# Fitting a minibinder to the helical face of a DUF86 protein

A tyrosine sits among the isoleucines and methionine of this site, marking a hydrophobic patch with arginines and acidic residues around its rim. The target is a DUF86 domain-containing protein from Desulfovibrionales, and the binder is a helical miniprotein of 77 residues. All structures and effects described here are a structural model's predictions, plausible but not verified by measurement.

Target sequence: MTRDGISRRVVADRVQWVETMLEKIRELPIENRDEFFADSRNALACESCLRRALEALLDLGRHILAKKFRRAVEEYKEIGPALAKEQVITESQAQLFRIMAGYRNRMVHFYHDVSDEEIRTICTDHLGDIVLVLESLKRWLRDQLHGSDSAV

Starting binder: MSGIIRKIYRYASENMDLEELQKALGALDIAKFSVGSAEKKAVAKDPESKEAKELEALLEFLQDTFEAVEKVYKEKQ

Co-folded model of the target and the binder:
Amino acid sequence: MTRDGISRRVVADRVQWVETMLEKIRELPIENRDEFFADSRNALACESCLRRALEALLDLGRHILAKKFRRAVEEYKEIGPALAKEQVITESQAQLFRIMAGYRNRMVHFYHDVSDEEIRTICTDHLGDIVLVLESLKRWLRDQLHGSDSAV
Amino acid sequence: MSGIIRKIYRYASENMDLEELQKALGALDIAKFSVGSAEKKAVAKDPESKEAKELEALLEFLQDTFEAVEKVYKEKQ
Repeated sequence: MTRDGISRRVVADRVQWVETMLEKIRELPIENRDEFFADSRNALACESCLRRALEALLDLGRHILAKKFRRAVEEYKEIGPALAKEQVITESQAQLFRIMAGYRNRMVHFYHDVSDEEIRTICTDHLGDIVLVLESLKRWLRDQLHGSDSAV
Repeated sequence: MSGIIRKIYRYASENMDLEELQKALGALDIAKFSVGSAEKKAVAKDPESKEAKELEALLEFLQDTFEAVEKVYKEKQ
């Protein structure tokens, strides 16, 4: 463990969880609207997997901020902007991260607030944005963990 | 709160019920995702372009609008 304190086990666990949840979403008939709504279990599975993927992604960002930069972030919406300030991700990626945080909060706070059609649309059209943010974090982490500990 | 955002808040508070507010929040989230994705693509192509700057401004407006409508929604619960 370097002086920055980033846990390889926490990183691996969170990355694997995001990737597994996204894979499960892709196994559902998200691109066929009629097939998707023919079975009410599809929307429930999408909602659960999307929420879990977003939570794991946000928690990975929080781990980086706490362990590398000693920044305690209390609200999910603050994680993206803080990561951009520390140059972990770009400002555009921080905006996507902020949008994802807000959406996760809607899904958790009011279980009737998010429609099944909304969930299908996000899963169909915007999983790629989640992947891109995750890959940016993975690239940064790879460079940090292999880039050596110059001070410790 | 900007003047236009304040007008949106007032309109929503006076004229929209919970079901209408919920639908508006959903539509705003979809728009935020779409504009956020478009803004990222525009920045990747040319971060100093007029397109990139306009999409960033639109995204901020959508986020501010969402927050105003969400505030009304929470107040009416």

Each mutant is made from the best design so far, called the parent. Residues mentioned with numbers up to 77 are the binder's, and those above 90 are the target's.

## The central patch and its neighbours

The first mutant combines F33D, E39P, K40M and V43I on the binder's second helix. Phe33 nestles among Ile99, Met100, Tyr103, Ile122 and His126. Glu39 hydrogen-bonds to Ser92, Val43 grazes that serine, and Lys40 lies against Ser92, Leu96 and Leu132. According to the model, binding decreases sharply, and no reliable pose emerges. Burying a carboxylate and putting proline in a helix are both plausible causes.

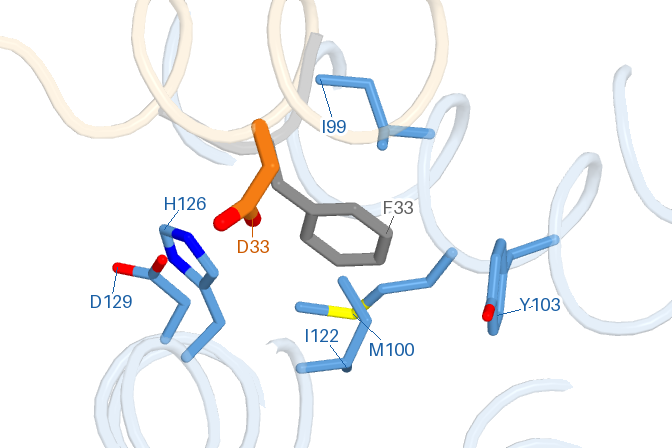
F33D laid onto the parent's pose near Ile99, Tyr103 and Ile122, with the old side chain gray, the new one orange and target residues blue. In every panel, a dashed line is a polar contact in that particular model; a bond that most other predictions lack is treated as absent in the text.

Next come K32E, F33K, G36A and E39Y. Lys32 leans on Ile99, Phe33 fills the patch, Gly36 skims Leu96 and Ile99, and Glu39 bonds to Ser92. The predicted verdict is strongly destabilizing for binding. The model cannot place this mutant with confidence, perhaps because a charge again replaces the ring in hydrophobic surroundings.

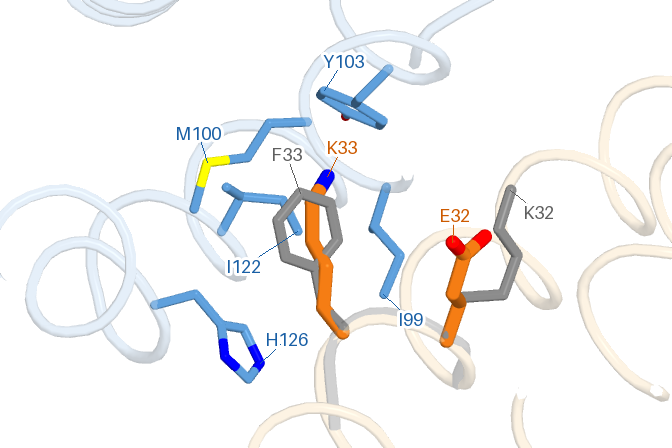
F33K and K32E overlaid on the parent's pose, near target Ile99, Met100 and Tyr103.

Q22S and K32M replace a glutamine that hydrogen-bonds to the backbone of His112 and Asp113, and the lysine on Ile99. Computed against the parent, the outcome is very negative for binding. No dependable pose is left to explain it, and neither mutation can be blamed individually.

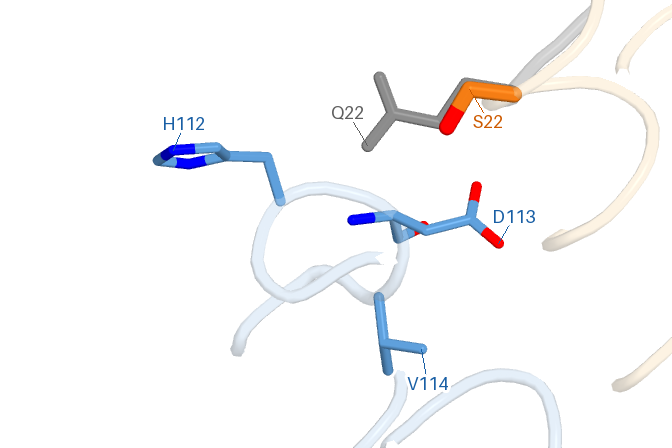
Q22S overlaid on the parent's pose, beside target His112, Asp113 and Val114.

## The polar rim

D29F and K40E both alter charge. Asp29 touches Tyr103 and forms a salt bridge with Arg106, but also sits near the like-charged Glu118. Lys40 lies across Ser92, Leu96 and Leu132. The pair is a predicted gain for binding and becomes the parent. Phe29 spreads over Ile99, Gly102, Tyr103 and Arg106, while Glu40 keeps the lysine's partners and adds Gln93. The ring may benefit from the room a glycine leaves on the target helix, though either mutation could be responsible.

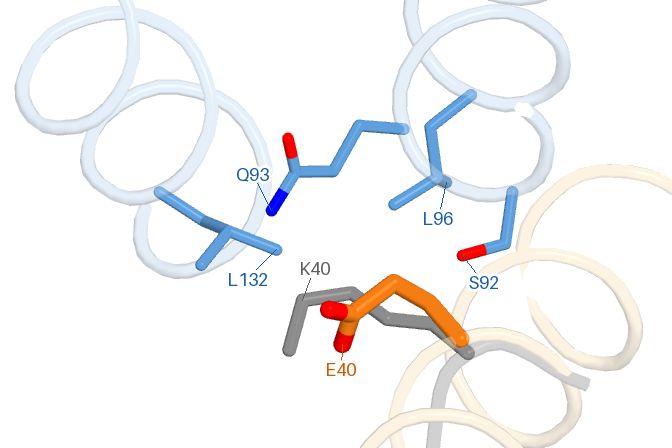
K40E with target Ser92, Gln93, Leu96 and Leu132.

Q22S now comes with S34K. In this parent, Gln22 hydrogen-bonds to Asp113 and Ser34 only brushes His126. The modelled hold on the target is tighter, so both mutations carry forward. Ser22 keeps the Asp113 bond, and Lys34 still hardly reaches His126. Nearby contacts shift both ways without clearly explaining the gain, but serine at 22 is evidently acceptable in this background.

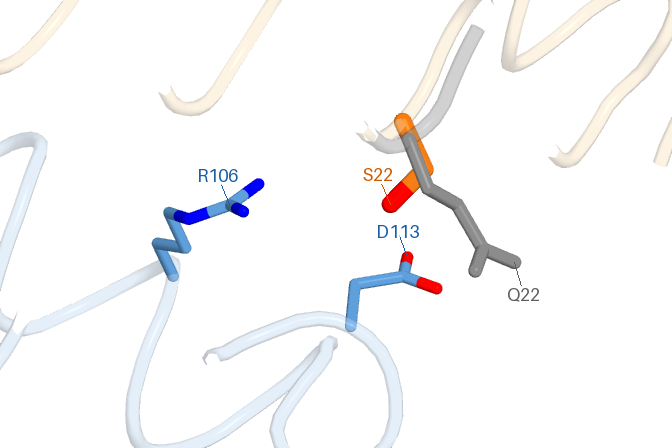
Q22S with target Arg106 and Asp113.

E39N and Q63F change the glutamate bonded to Ser92 and a third-helix glutamine that just reaches Arg98. Predicted affinity is essentially unchanged, and the parent stays. Phe63 settles against Arg98 and Ile99 while Asn39 loses the hydrogen bond, so the two effects may cancel.

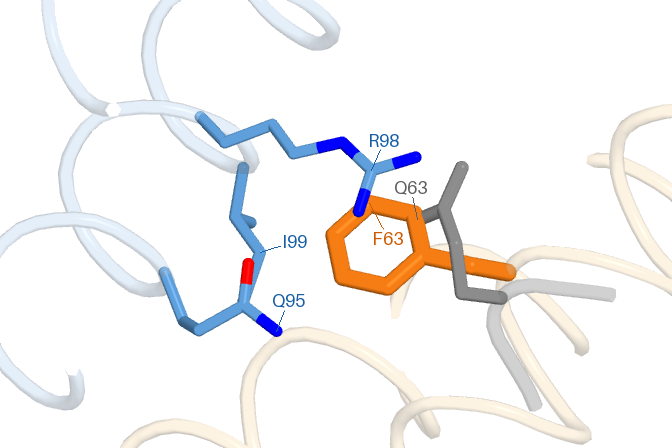
Q63F with target Gln95, Arg98 and Ile99.

## The middle of the second helix

F29R and K34E replace the ring lying on Gly102, Tyr103 and Arg106, and the lysine near His126. The model has binding decreasing steeply, with no trustworthy pose. Repulsion is a reasonable guess, since Arg29 would face Arg106 and Glu34 would be near Asp125.

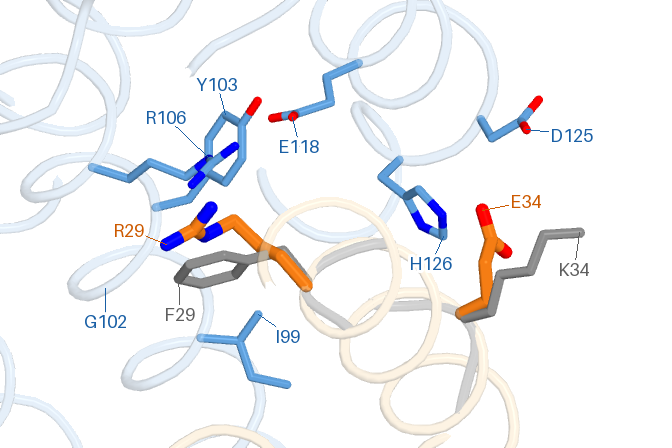
F29R and K34E overlaid on the parent's pose, near target Tyr103, Arg106, Asp125 and His126.

The next mutant carries G26I, I30V, K34E and Y73F. Gly26 skims Arg106 and Glu118, Ile30 rests on Thr121 and Ile122, and Lys34 brushes His126. On the third helix, Tyr73 touches Phe110 and hydrogen-bonds to Asp113. The computed verdict is heavily destabilizing, and the binder finds no convincing placement. Crowding at 26, reduced packing at 30, the reversed charge and the missing hydroxyl could all contribute.

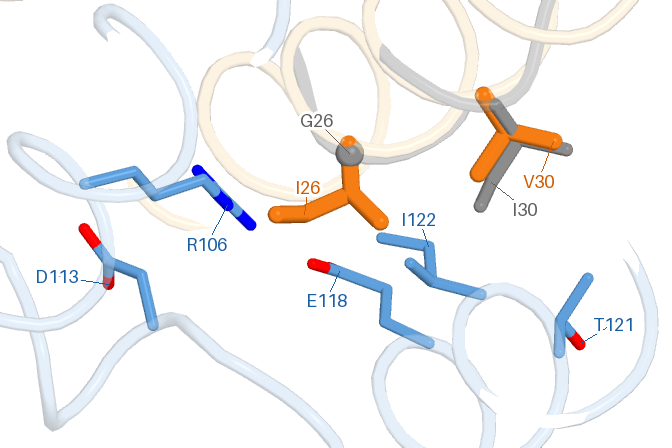
I30V and G26I overlaid on the parent's pose, near target Arg106, Glu118, Thr121 and Ile122.

F33V, K34L, E39Q and E40A alter the central ring, its neighbour by His126, and both glutamates contacting Ser92. Compared with the parent, the computed outcome is strongly negative, and the pose is uncertain. Valine is hydrophobic but probably too short to fill the phenylalanine's space, although the other mutations cloud that reading.

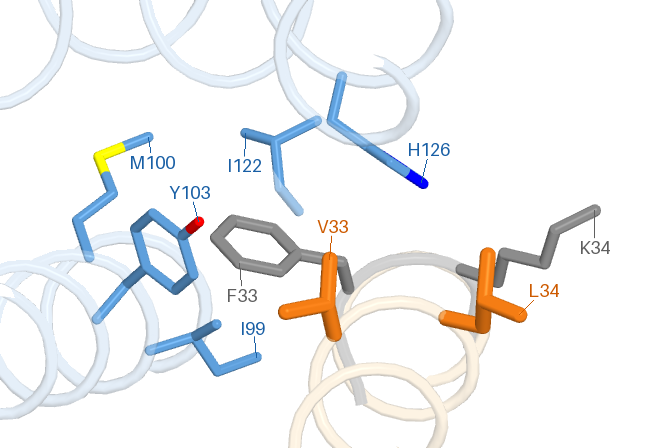
F33V and K34L with target Ile99, Tyr103, Ile122 and His126.

## The Gln95 and Asp113 edges

Now take L25M, K32M, E39H and Q63F. Leu25 grazes Arg106, Lys32 lies on Ile99, Glu39 bonds to Ser92, and Gln63 scarcely meets Arg98. This set is a predicted gain for binding and becomes the parent. Met25 and Met32 keep their predecessors' contacts, His39 rests on Ser92 and hydrogen-bonds to Gln95, and Phe63 covers Gln95, Arg98 and Ile99. Elsewhere, Ser22 gains a backbone hydrogen bond with Arg106, while Tyr73 loses its bond to Asp113.

Fuller coverage around Gln95 may explain the gain, but no single mutation is isolated. Notice that Ser22 and Met32, which fared badly together in the starting design, now coexist. Background matters.

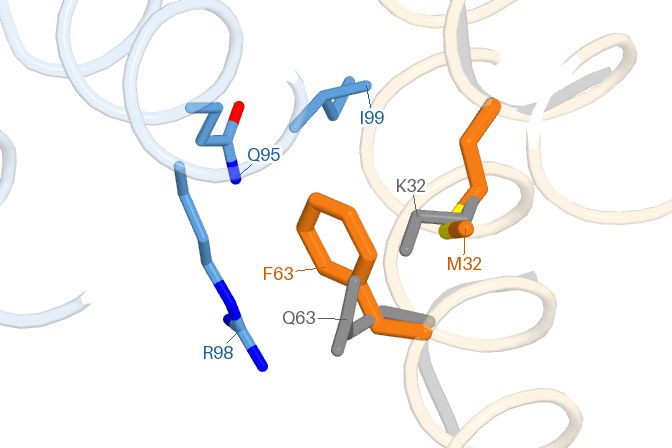
Q63F and K32M with target Gln95, Arg98 and Ile99.

H39N and E67D replace the histidine on Ser92 and Gln95 and shorten a glutamate salt-bridged to Arg98. The modelled hold is neither tighter nor looser, so the parent stays. Asn39 preserves the Gln95 bond, whereas Asp67 barely reaches Arg98. That bridge seems to contribute little, as is common for surface ion pairs.

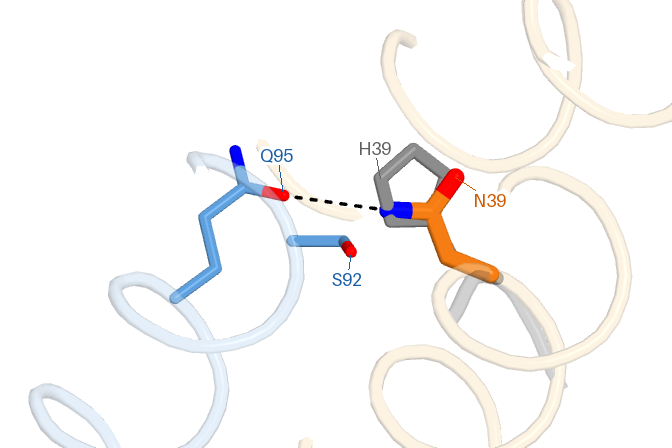
H39N with target Ser92 and Gln95.

S22V and M32W change the serine bonded to Arg106 and Asp113, and the methionine on Ile99. The prediction is a large loss of affinity. Val22 still touches Asp113 but makes neither hydrogen bond. Trp32 reaches Arg98 and Ile99, yet Ile30 leaves Thr121, Phe33 leaves Met100, and His39 loses its Gln95 bond. The bulky indole may be nudging the helix out of place.

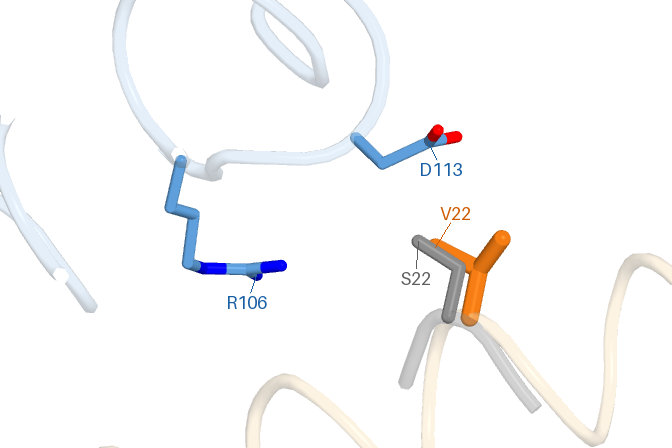
S22V with target Arg106 and Asp113.

S22K, K34S, H39W and E56Q involve that same serine, the lysine by His126, the histidine bonded to Gln95, and a glutamate with no consistent target contact. According to the model, binding decreases. Lys22 forms a salt bridge with Asp113, and Trp39 lies over Glu91, Ser92 and Gln95. These contacts apparently fail to repay the hydrogen bonds lost at both positions.

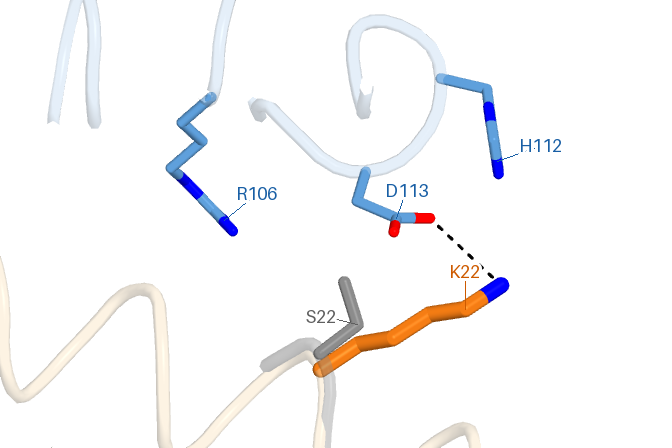
S22K with target Arg106, His112 and Asp113.

## Around Tyr103 and Ile122

F29Y and F33H add polarity to the two rings that flank Tyr103. The predicted verdict is severely destabilizing, with no credible pose. Histidine may be too polar for the central patch, or the new hydroxyl at 29 may lack room.

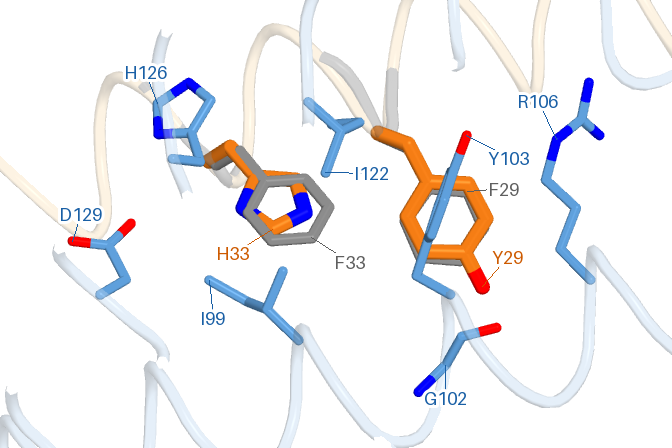
F33H and F29Y overlaid on the parent's pose, near target Gly102, Tyr103 and Ile122.

G26Y and M32V replace the glycine skimming Arg106 and Glu118, and the methionine on Ile99. Computed against the parent, binding fares far worse, and the complex is poorly defined. Both large residues tried at 26 accompany steep losses, which suggests limited space, though neither was tested alone. Valine is also a poorer helix former than methionine.

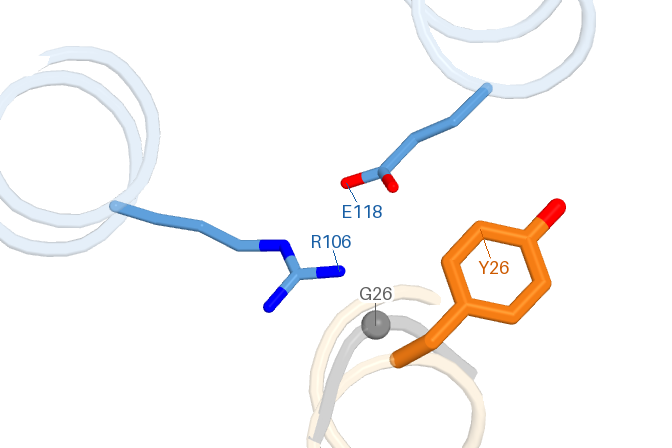
G26Y overlaid on the parent's pose, beside target Arg106 and Glu118.

M25L and F29D restore two starting residues. Met25 grazes Arg106, and Phe29 covers Gly102, Tyr103 and Arg106. The pair is predicted to be binding-neutral, and the parent stays. Asp29 regains its salt bridge, Leu25 and Phe66 press against Arg106, and Lys34 pairs with Asp125. Position 29 therefore seems able to engage the arginine through either charge or packing.

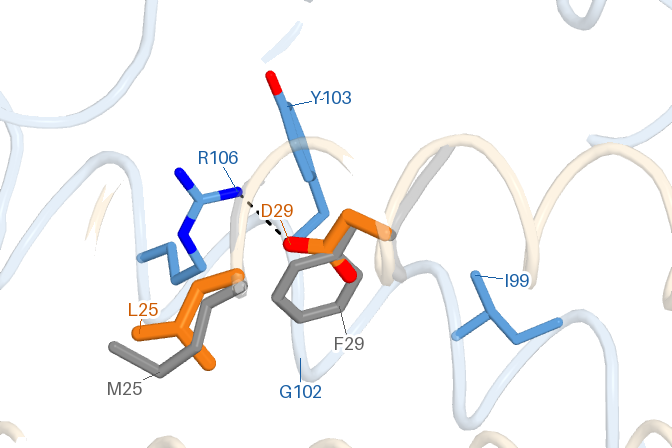
F29D and M25L with target Gly102, Tyr103 and Arg106.

I30Q and S37V change the isoleucine on Thr121 and Ile122, and a serine hydrogen-bonded to Asp129. The modelled hold is much looser. Gln30 makes only glancing contacts, and Val37 touches Asp129 without bonding. Both look mismatched, with an amide facing a largely hydrophobic surface and methyl groups facing a carboxylate.

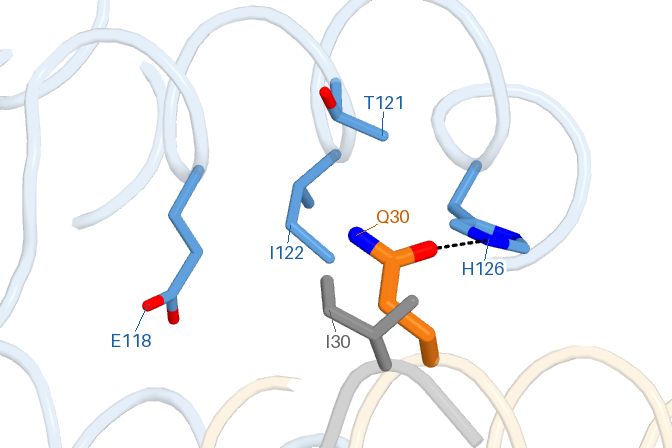
I30Q with target Glu118, Thr121, Ile122 and His126.

F29W and F33L enlarge the ring beside Arg106 and make the central ring aliphatic. Predicted affinity falls greatly. Trp29 hydrogen-bonds to the Ile99 backbone but gives up Arg106. Leu33 keeps Ile99, Ile122 and His126 while losing Met100 and Tyr103, and Ile30 slips off Thr121. An underfilled patch probably contributes, possibly along with displacement by the tryptophan.

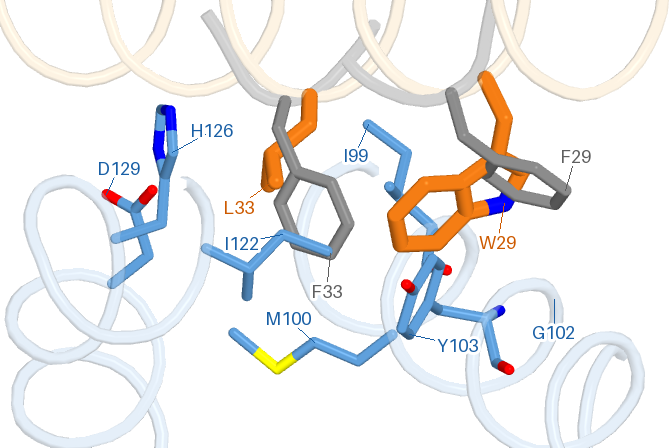
F33L and F29W with target Ile99, Met100, Tyr103 and Ile122.

## The whole interface

The best design overall comes from the L25M, K32M, E39H and Q63F mutant, which inherits D29F, K40E, Q22S and S34K. It is predicted to bind far better than the start, with a confidently modelled interface.

Final binder: MSGIIRKIYRYASENMDLEELSKAMGALFIAMFKVGSAHEKAVAKDPESKEAKELEALLEFLFDTFEAVEKVYKEKQ

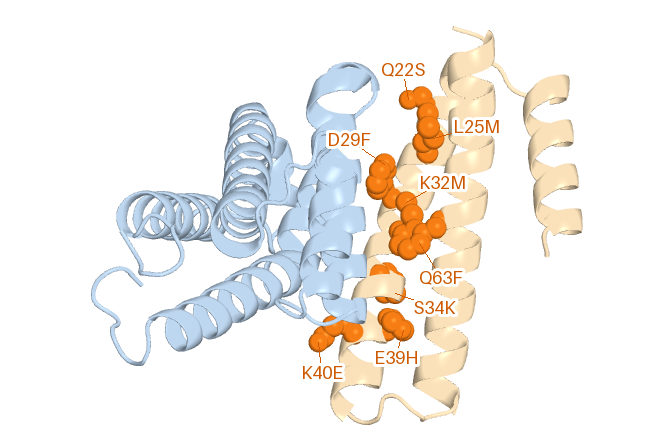
The final complex, with the target pale blue, the binder pale orange and side chains that differ from the start as orange spheres.

The predictions favor a hydrophobic centre, with Phe33 among Ile99, Met100, Tyr103, Ile122 and His126, and Ile30 on Thr121 and Ile122. Every mutant replacing either fares far worse, although each carries other mutations too. Beside them, position 29 accepts phenylalanine or aspartate against Arg106, Met32 covers Ile99, and Phe63 extends the packing over Gln95 and Arg98.

Around the rim, the model favors hydrogen-bonding side chains: serine at 22 for Asp113, serine at 37 for Asp129, and histidine or asparagine at 39 for Gln95. Glu40 lies along Leu96 and Leu132, and Tyr73 meets Phe110 at the opposite end. The same predictions advise against charged, polar or smaller residues at 33, bulk at 26, arginine at 29, glutamate at 34, and trading the rim's hydrogen bonds for hydrophobic contact alone.